Nanobody replacements against a Phytophthora putative alpha-glucosidase

Target, a putative alpha-glucosidase from Phytophthora (possibly one domain of it): MPVHMRGGTILAMHQPALTTTSARLTPFDILVALSYTGDASGELFLDDGETINPNATIVSFTASVGMFKCTAVQNHYVDAHTSLVNKVIVLGVTSSPSRVSLGFISNYDSDTQRLEIDLTSANQTIDTDFSIIWE

Starting nanobody (VHH), numbered sequentially rather than by an antibody scheme: EVQLVESGGGLVQPGGSLRLSCAASGRTFSRLVMGWFRQAPGQEREFVALILSKTGSTDYSDSAKGRFTISRDNAKNTVYLQMNSLKPEDTGVYFCAATDDFGLEFDYWGQGTQVTVSS

Predicted structure:
Amino acid sequence: MPVHMRGGTILAMHQPALTTTSARLTPFDILVALSYTGDASGELFLDDGETINPNATIVSFTASVGMFKCTAVQNHYVDAHTSLVNKVIVLGVTSSPSRVSLGFISNYDSDTQRLEIDLTSANQTIDTDFSIIWE
Amino acid sequence: EVQLVESGGGLVQPGGSLRLSCAASGRTFSRLVMGWFRQAPGQEREFVALILSKTGSTDYSDSAKGRFTISRDNAKNTVYLQMNSLKPEDTGVYFCAATDDFGLEFDYWGQGTQVTVSS
Repeated sequence: MPVHMRGGTILAMHQPALTTTSARLTPFDILVALSYTGDASGELFLDDGETINPNATIVSFTASVGMFKCTAVQNHYVDAHTSLVNKVIVLGVTSSPSRVSLGFISNYDSDTQRLEIDLTSANQTIDTDFSIIWE
Repeated sequence: EVQLVESGGGLVQPGGSLRLSCAASGRTFSRLVMGWFRQAPGQEREFVALILSKTGSTDYSDSAKGRFTISRDNAKNTVYLQMNSLKPEDTGVYFCAATDDFGLEFDYWGQGTQVTVSS
């Protein structure tokens, strides 16, 4: 089944989880689909599920050629601190990078132009500012 | 080891422009992520701009975006910060910084150059 993502978008998704009580604790995978010009953006809105919630966390994502940035624009949802980032996956990477930030383990597939960057060792929370650079 | 030397600071009127330069010496300029930071008296050093080594992609703080432009000249081992539409709140010591660790911790710092924006 083909999955299509518009160029220039960034989505954060919980990993699939079992139906157990721990399902709400799964880390995020962040999928970055670079546009033809090498840019992407997106947002993640986290709250307790209420219709109007001044206690929300809003995270902004931006990307360009060789760079991904996560910024907590508003950080009022306390439970966001427990949400980790598992991977950042970048689509539209036209050449294999020789270096990635912090020496993160990465895997590049030239056939699909997909770069996966593994953040599990960093214990990176989704509600904290961070950047990833690759070249 | 990398050494960084800033220049181009000075006194300027609000709305004016300055161009800062940072000359880098050492063996690895082409691998370095270069950046500019600034520090007002009594405040912590804050990020202004960075530029990647290979792609030349740039990032800016919210206060710099639209007014400041970072660029690099690899033939001269120099990074620049063009500052336009300067405001009094831009006053501070501007530091050139570099890392080969891709922006997580800047390891190399210049001595700083003073920028003062006042009438």

All structures and binding outcomes here are a computer model's predictions about the interface, not measurements.

Candidate 1. In this model, Arg31Trp + Asp101Met appears to leave the binder worse at binding the target than the starting design, which serves as the first reference. Charged residues in CDR1 and CDR3 give way to large hydrophobic ones. Neither design can be placed reliably on the target, so no contact explains the difference. Both replacements are dropped.

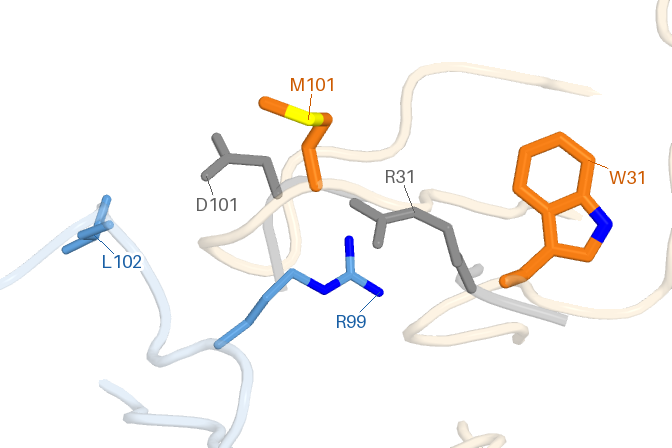
Arg31Trp + Asp101Met near target Arg99 and Leu102, with old side chains in gray, new ones in orange and target residues in blue. Each close-up shows one of several predicted models, with close polar atoms joined by dashes; only those that persist from model to model count as bonds in the text.

Candidate 2. Logged Asp59Val + Leu104Tyr. Predicted affinity for the target: worsened. The binder loses a negative charge in CDR2 and gains an aromatic ring in CDR3. Its position is uncertain both before and after, which leaves the cause open. The starting design remains the reference.

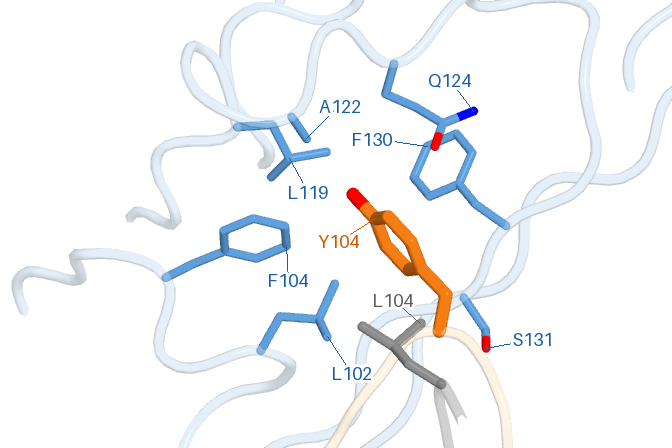
Leu104Tyr, with target residues including Leu102, Phe104, Leu119 and Phe130.

Candidate 3. Against the target, Thr55Ser makes for a better predicted binder. The complex now has a well-defined arrangement, in which Ser55 of CDR2 rests against target Val65, a loop residue, and hydrogen bonds to its backbone. Serine keeps threonine's hydroxyl but lacks its methyl group, so it may fit closer to this loop, although there are no dependable Thr55 contacts for comparison. This candidate becomes the reference.

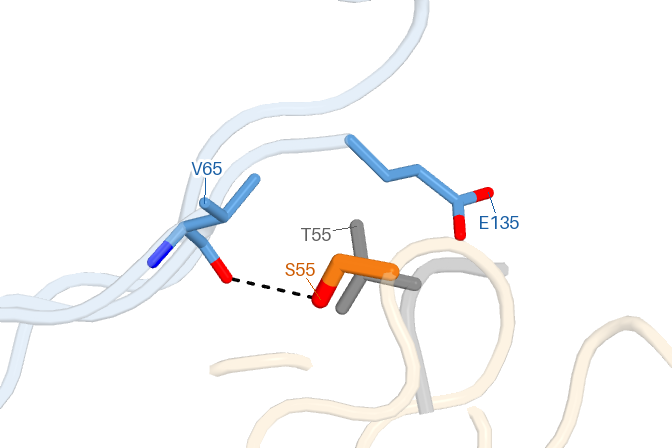
Thr55Ser, with target Val65 and Glu135.

Candidate 4. The binder is modified through Ser53Tyr + Asp59Val, and its predicted affinity falls sharply. In the reference, binder Ser53 hydrogen bonds to target Glu135, while binder Asp59 lies against target Met67 and Lys69 and forms a salt bridge with the lysine. The candidate has no reliable placement. Valine cannot pair with a charge, and tyrosine may be too bulky at position 53, but the two effects cannot be separated. Neither replacement is kept.

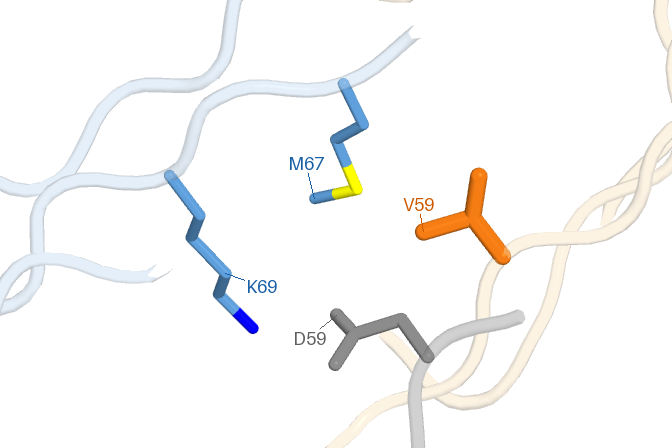
Asp59Val, with target Met67 and Lys69.

Candidate 5. In this model, Ser57Leu appears to leave the binder far worse at binding the target. Ser57 in CDR2 hydrogen bonds to the backbone of target Val65, and with leucine there the model no longer settles on a complex. The likely reason is that a larger side chain with no hydroxyl cannot maintain this close polar contact. The reference stands.

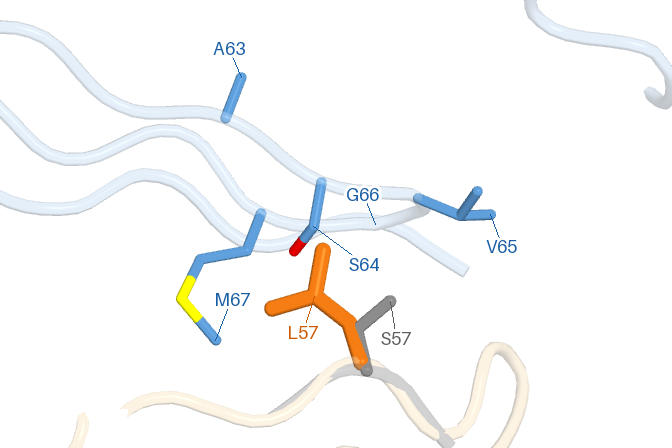
Ser57Leu laid onto the reference's pose, with target Ala63 through Met67.

Candidate 6. Logged Leu50Thr + Ser53Leu. Computed affinity for the target: worsened. In the reference's CDR2, Leu50 only grazes target Met67, and Ser53 hydrogen bonds to target Glu135. After the replacements, the binding geometry is uncertain. Leucine may sit poorly beside the glutamate, or threonine may support the binder's loop less well, and this pair cannot distinguish the two. Both are discarded.

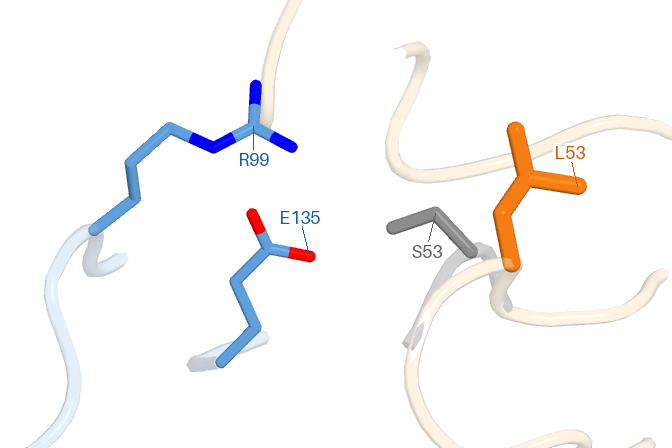
Ser53Leu laid onto the reference's pose, with target Arg99 and Glu135.

Candidate 7. Against the target, Arg31Glu + Phe102Leu is predicted to make a better binder. Binder Arg31 hydrogen bonds through its backbone to target Arg99, but also brings two positive charges together. Glu31 makes no lasting target contact. In CDR3, Phe102 covers target Arg99, Val100, Ser101, Ile133, Trp134 and Glu135, and Leu102 retains all of these except Trp134. Relief of charge repulsion, a better fit of leucine on this mostly strand surface, or both could account for the gain. The pair is carried into the reference.

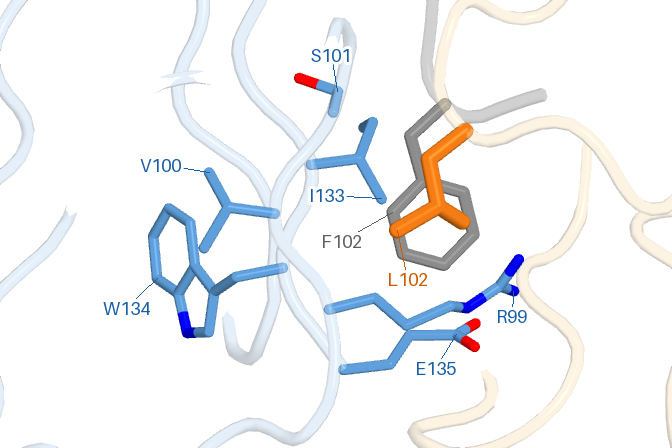
Phe102Leu, with target Arg99 through Ser101 and Ile133 through Glu135.

Candidate 8. It is through Gly103Asn that the binder is modified, and its modelled affinity rises. Gly103 in CDR3 brushes target Ser101 and the target's own Leu102, whereas Asn103 makes only light contact with Ser101. These contacts do not explain the gain. Asparagine is less flexible than glycine and might steady the loop beside binder Leu102. The reference now includes Asn103.

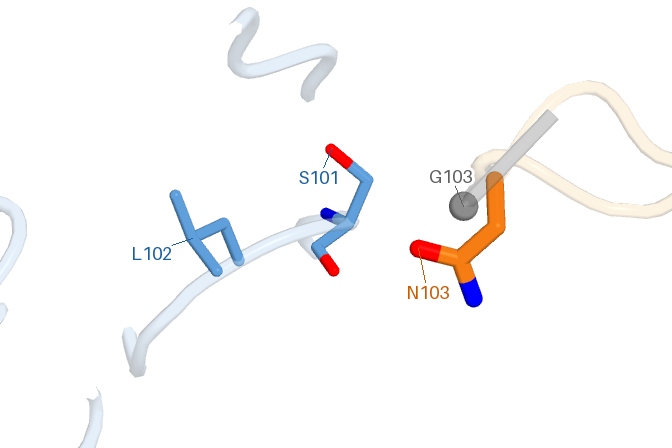
Gly103Asn, with target Ser101 and Leu102.

Candidate 9. In this model, Leu102Gly appears to leave the binder much worse at binding the target. Binder Leu102 sits against target Arg99, Val100, Ser101, Ile133 and Glu135. With glycine, no dependable complex emerges. Removing the side chain probably empties a central packing site and may also loosen CDR3. Leucine stays.

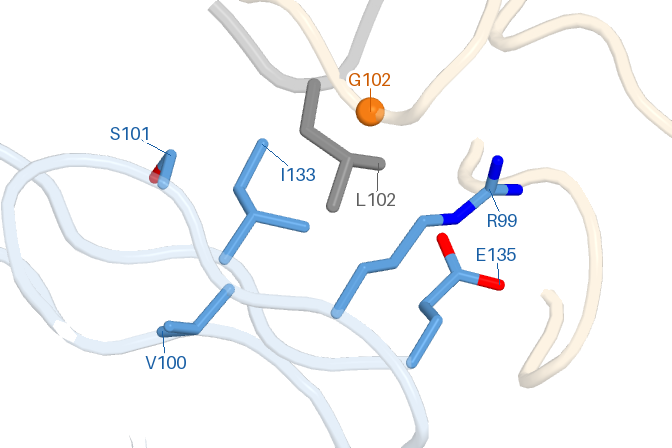
Leu102Gly, with target Arg99, Val100, Ser101, Ile133 and Glu135.

Candidate 10. Logged Val33Ile + Ser53Val. Expected affinity for the target: improved. In CDR1, Val33 has no consistent target contact, while the longer Ile33 just reaches target Ile133. In CDR2, Val53 gives up serine's hydrogen bond to target Glu135 and makes no stable contact in its place. That bond therefore seems dispensable, at least alongside Ile33. The added hydrophobic contact may help, but it is marginal, and neither replacement can be credited alone. Both enter the reference.

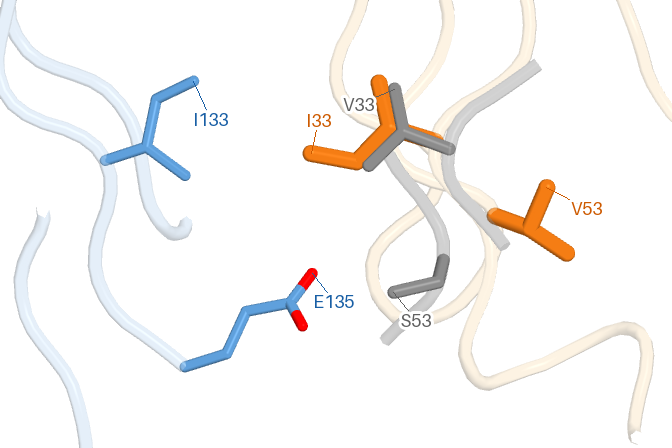
Val33Ile + Ser53Val, with target Ile133 and Glu135.

Candidate 11. Against the target, Leu52Ser makes for a far worse binder in the prediction. Leu52 in CDR2 nestles against target Gly66, Met67 and Ile133, bridging two stretches of the chain. Ser52 instead hydrogen bonds to target Glu135. Binder Ser55 also loses its packing and hydrogen bond with target Val65, and binder Ser57 loses a hydrogen bond that it makes to target Ser64 in the reference. Leucine's hydrophobic packing thus seems to hold the neighbouring serines in place. The replacement is dropped.

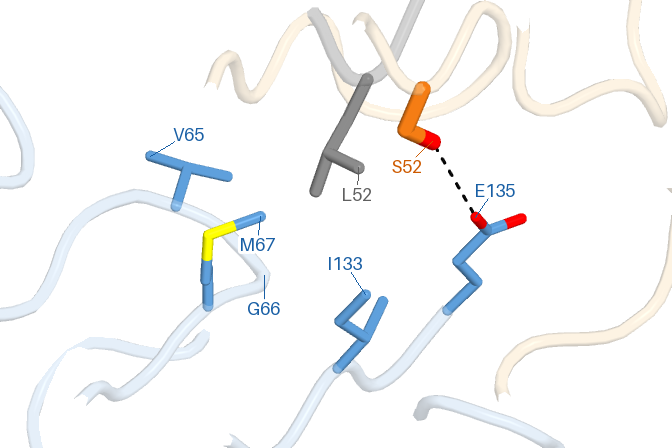
Leu52Ser, with target Val65, Gly66, Met67, Ile133 and Glu135.

Candidate 12. The binder is modified through Leu52His, and its computed affinity falls steeply. His52 also trades the packing against target Gly66, Met67 and Ile133 for a hydrogen bond to target Glu135, and the binder shifts on the target. Histidine is much closer to leucine in size than serine is, which suggests that this site needs nonpolar character as well as volume. The reference is unchanged.

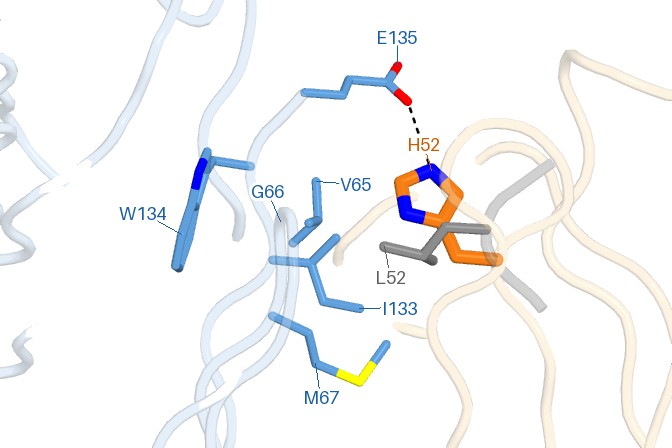
Leu52His, with target Val65 through Met67 and Ile133 through Glu135.

Candidate 13. In this model, Leu52Met + Ser57Leu appears to leave the binder far weaker against the target. Met52 keeps leucine's contact with target Ile133, but meets Glu135 in place of Gly66 and Met67. Binder Leu57 takes up those two residues, at the cost of serine's hydrogen bonds to target Ser64 and the Val65 backbone. Binder Ser55 also loses its hold on Val65, and binder Asp59 no longer lies against target Lys69. Hydrophobic contact alone seems unable to replace the original CDR2 fit. Since Ser57Leu is already damaging in candidate 5, methionine's own effect is unclear. Neither is kept.

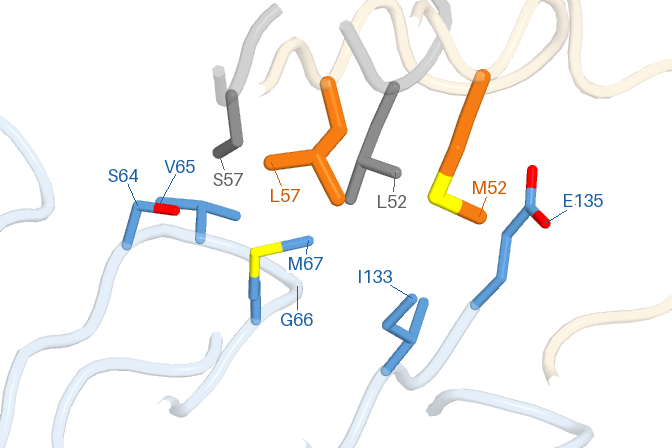
Leu52Met + Ser57Leu, with target Ser64 through Met67, Ile133 and Glu135.

Candidate 14. Logged Leu32Tyr + Glu105Asn. Predicted affinity for the target: roughly maintained. Neither position 32 in CDR1 nor position 105 in CDR3 engages the target consistently, before or after. That probably explains why adding a ring and removing a charge have little net effect. The reference stays as it is.

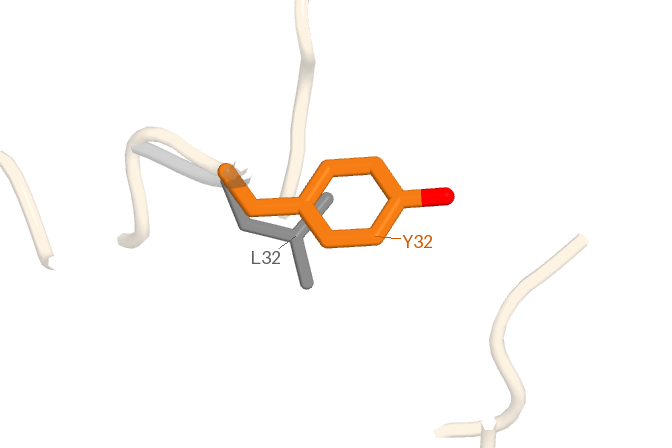
Leu32Tyr, with no target residue close enough to be drawn.

Candidate 15. Against the target, Leu102Arg makes for a much worse predicted binder. In the current reference, binder Leu102 contacts target Arg99 through Ser101 and Ile133 through Glu135. Arg102 gains a salt bridge with target Glu135, but loses Val100 and Trp134 and places its positive charge near target Arg99. Repulsion and poorer packing plausibly outweigh the new charge pair. The replacement is discarded.

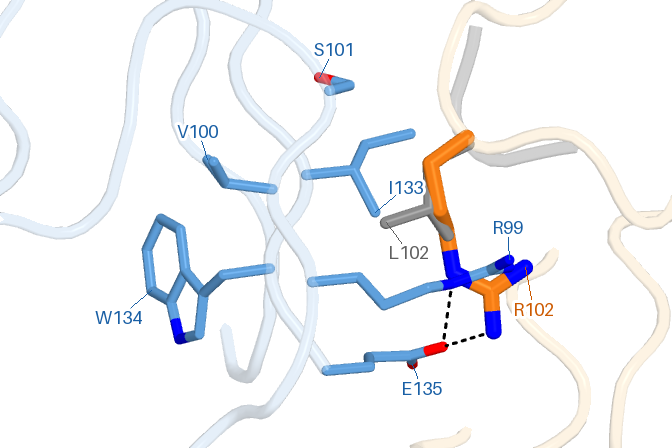
Leu102Arg, with target Arg99 through Ser101 and Ile133 through Glu135.

The best design overall is candidate 10, which carries Arg31Glu + Val33Ile + Ser53Val + Thr55Ser + Phe102Leu + Gly103Asn. It is predicted to bind far better than the starting design, through a confidently modelled interface.

Final sequence: EVQLVESGGGLVQPGGSLRLSCAASGRTFSELIMGWFRQAPGQEREFVALILVKSGSTDYSDSAKGRFTISRDNAKNTVYLQMNSLKPEDTGVYFCAATDDLNLEFDYWGQGTQVTVSS

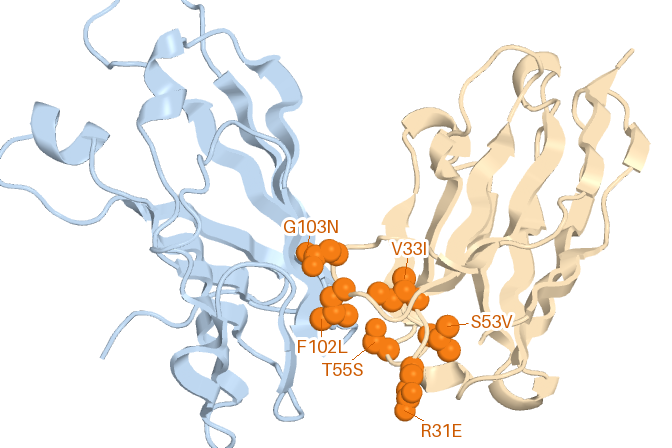
The whole final complex, with the target in pale blue, the binder in pale orange and side chains that differ from the start as orange spheres.

The predictions favor a binder with two aliphatic anchors. Leu52 in CDR2 sits on target Gly66, Met67 and Ile133, and Leu102 in CDR3 spans target Arg99 through Ser101 and Ile133 through Glu135. Around them, the model prefers small hydroxyl side chains at binder positions 55 and 57, where both serines hydrogen bond to the target Val65 backbone and Ser57 also reaches target Ser64. Binder Asp59 supplies a negative charge for target Lys69, binder Leu104 adds nonpolar contact with target Ile133, and binder Asp100 makes a backbone hydrogen bond to target Arg99, though none of these three is tested alone. Binder Asn103 is favored despite little contact, while Glu31, Ile33 and Val53 are supported only as members of pairs.

The predictions disfavor polar residues at binder position 52, leucine at 57, and glycine or arginine at 102, and they suggest keeping positive charge away from target Arg99. They also argue against giving up an anchor for a polar bond to target Glu135, since every candidate that makes this trade is predicted to bind far worse.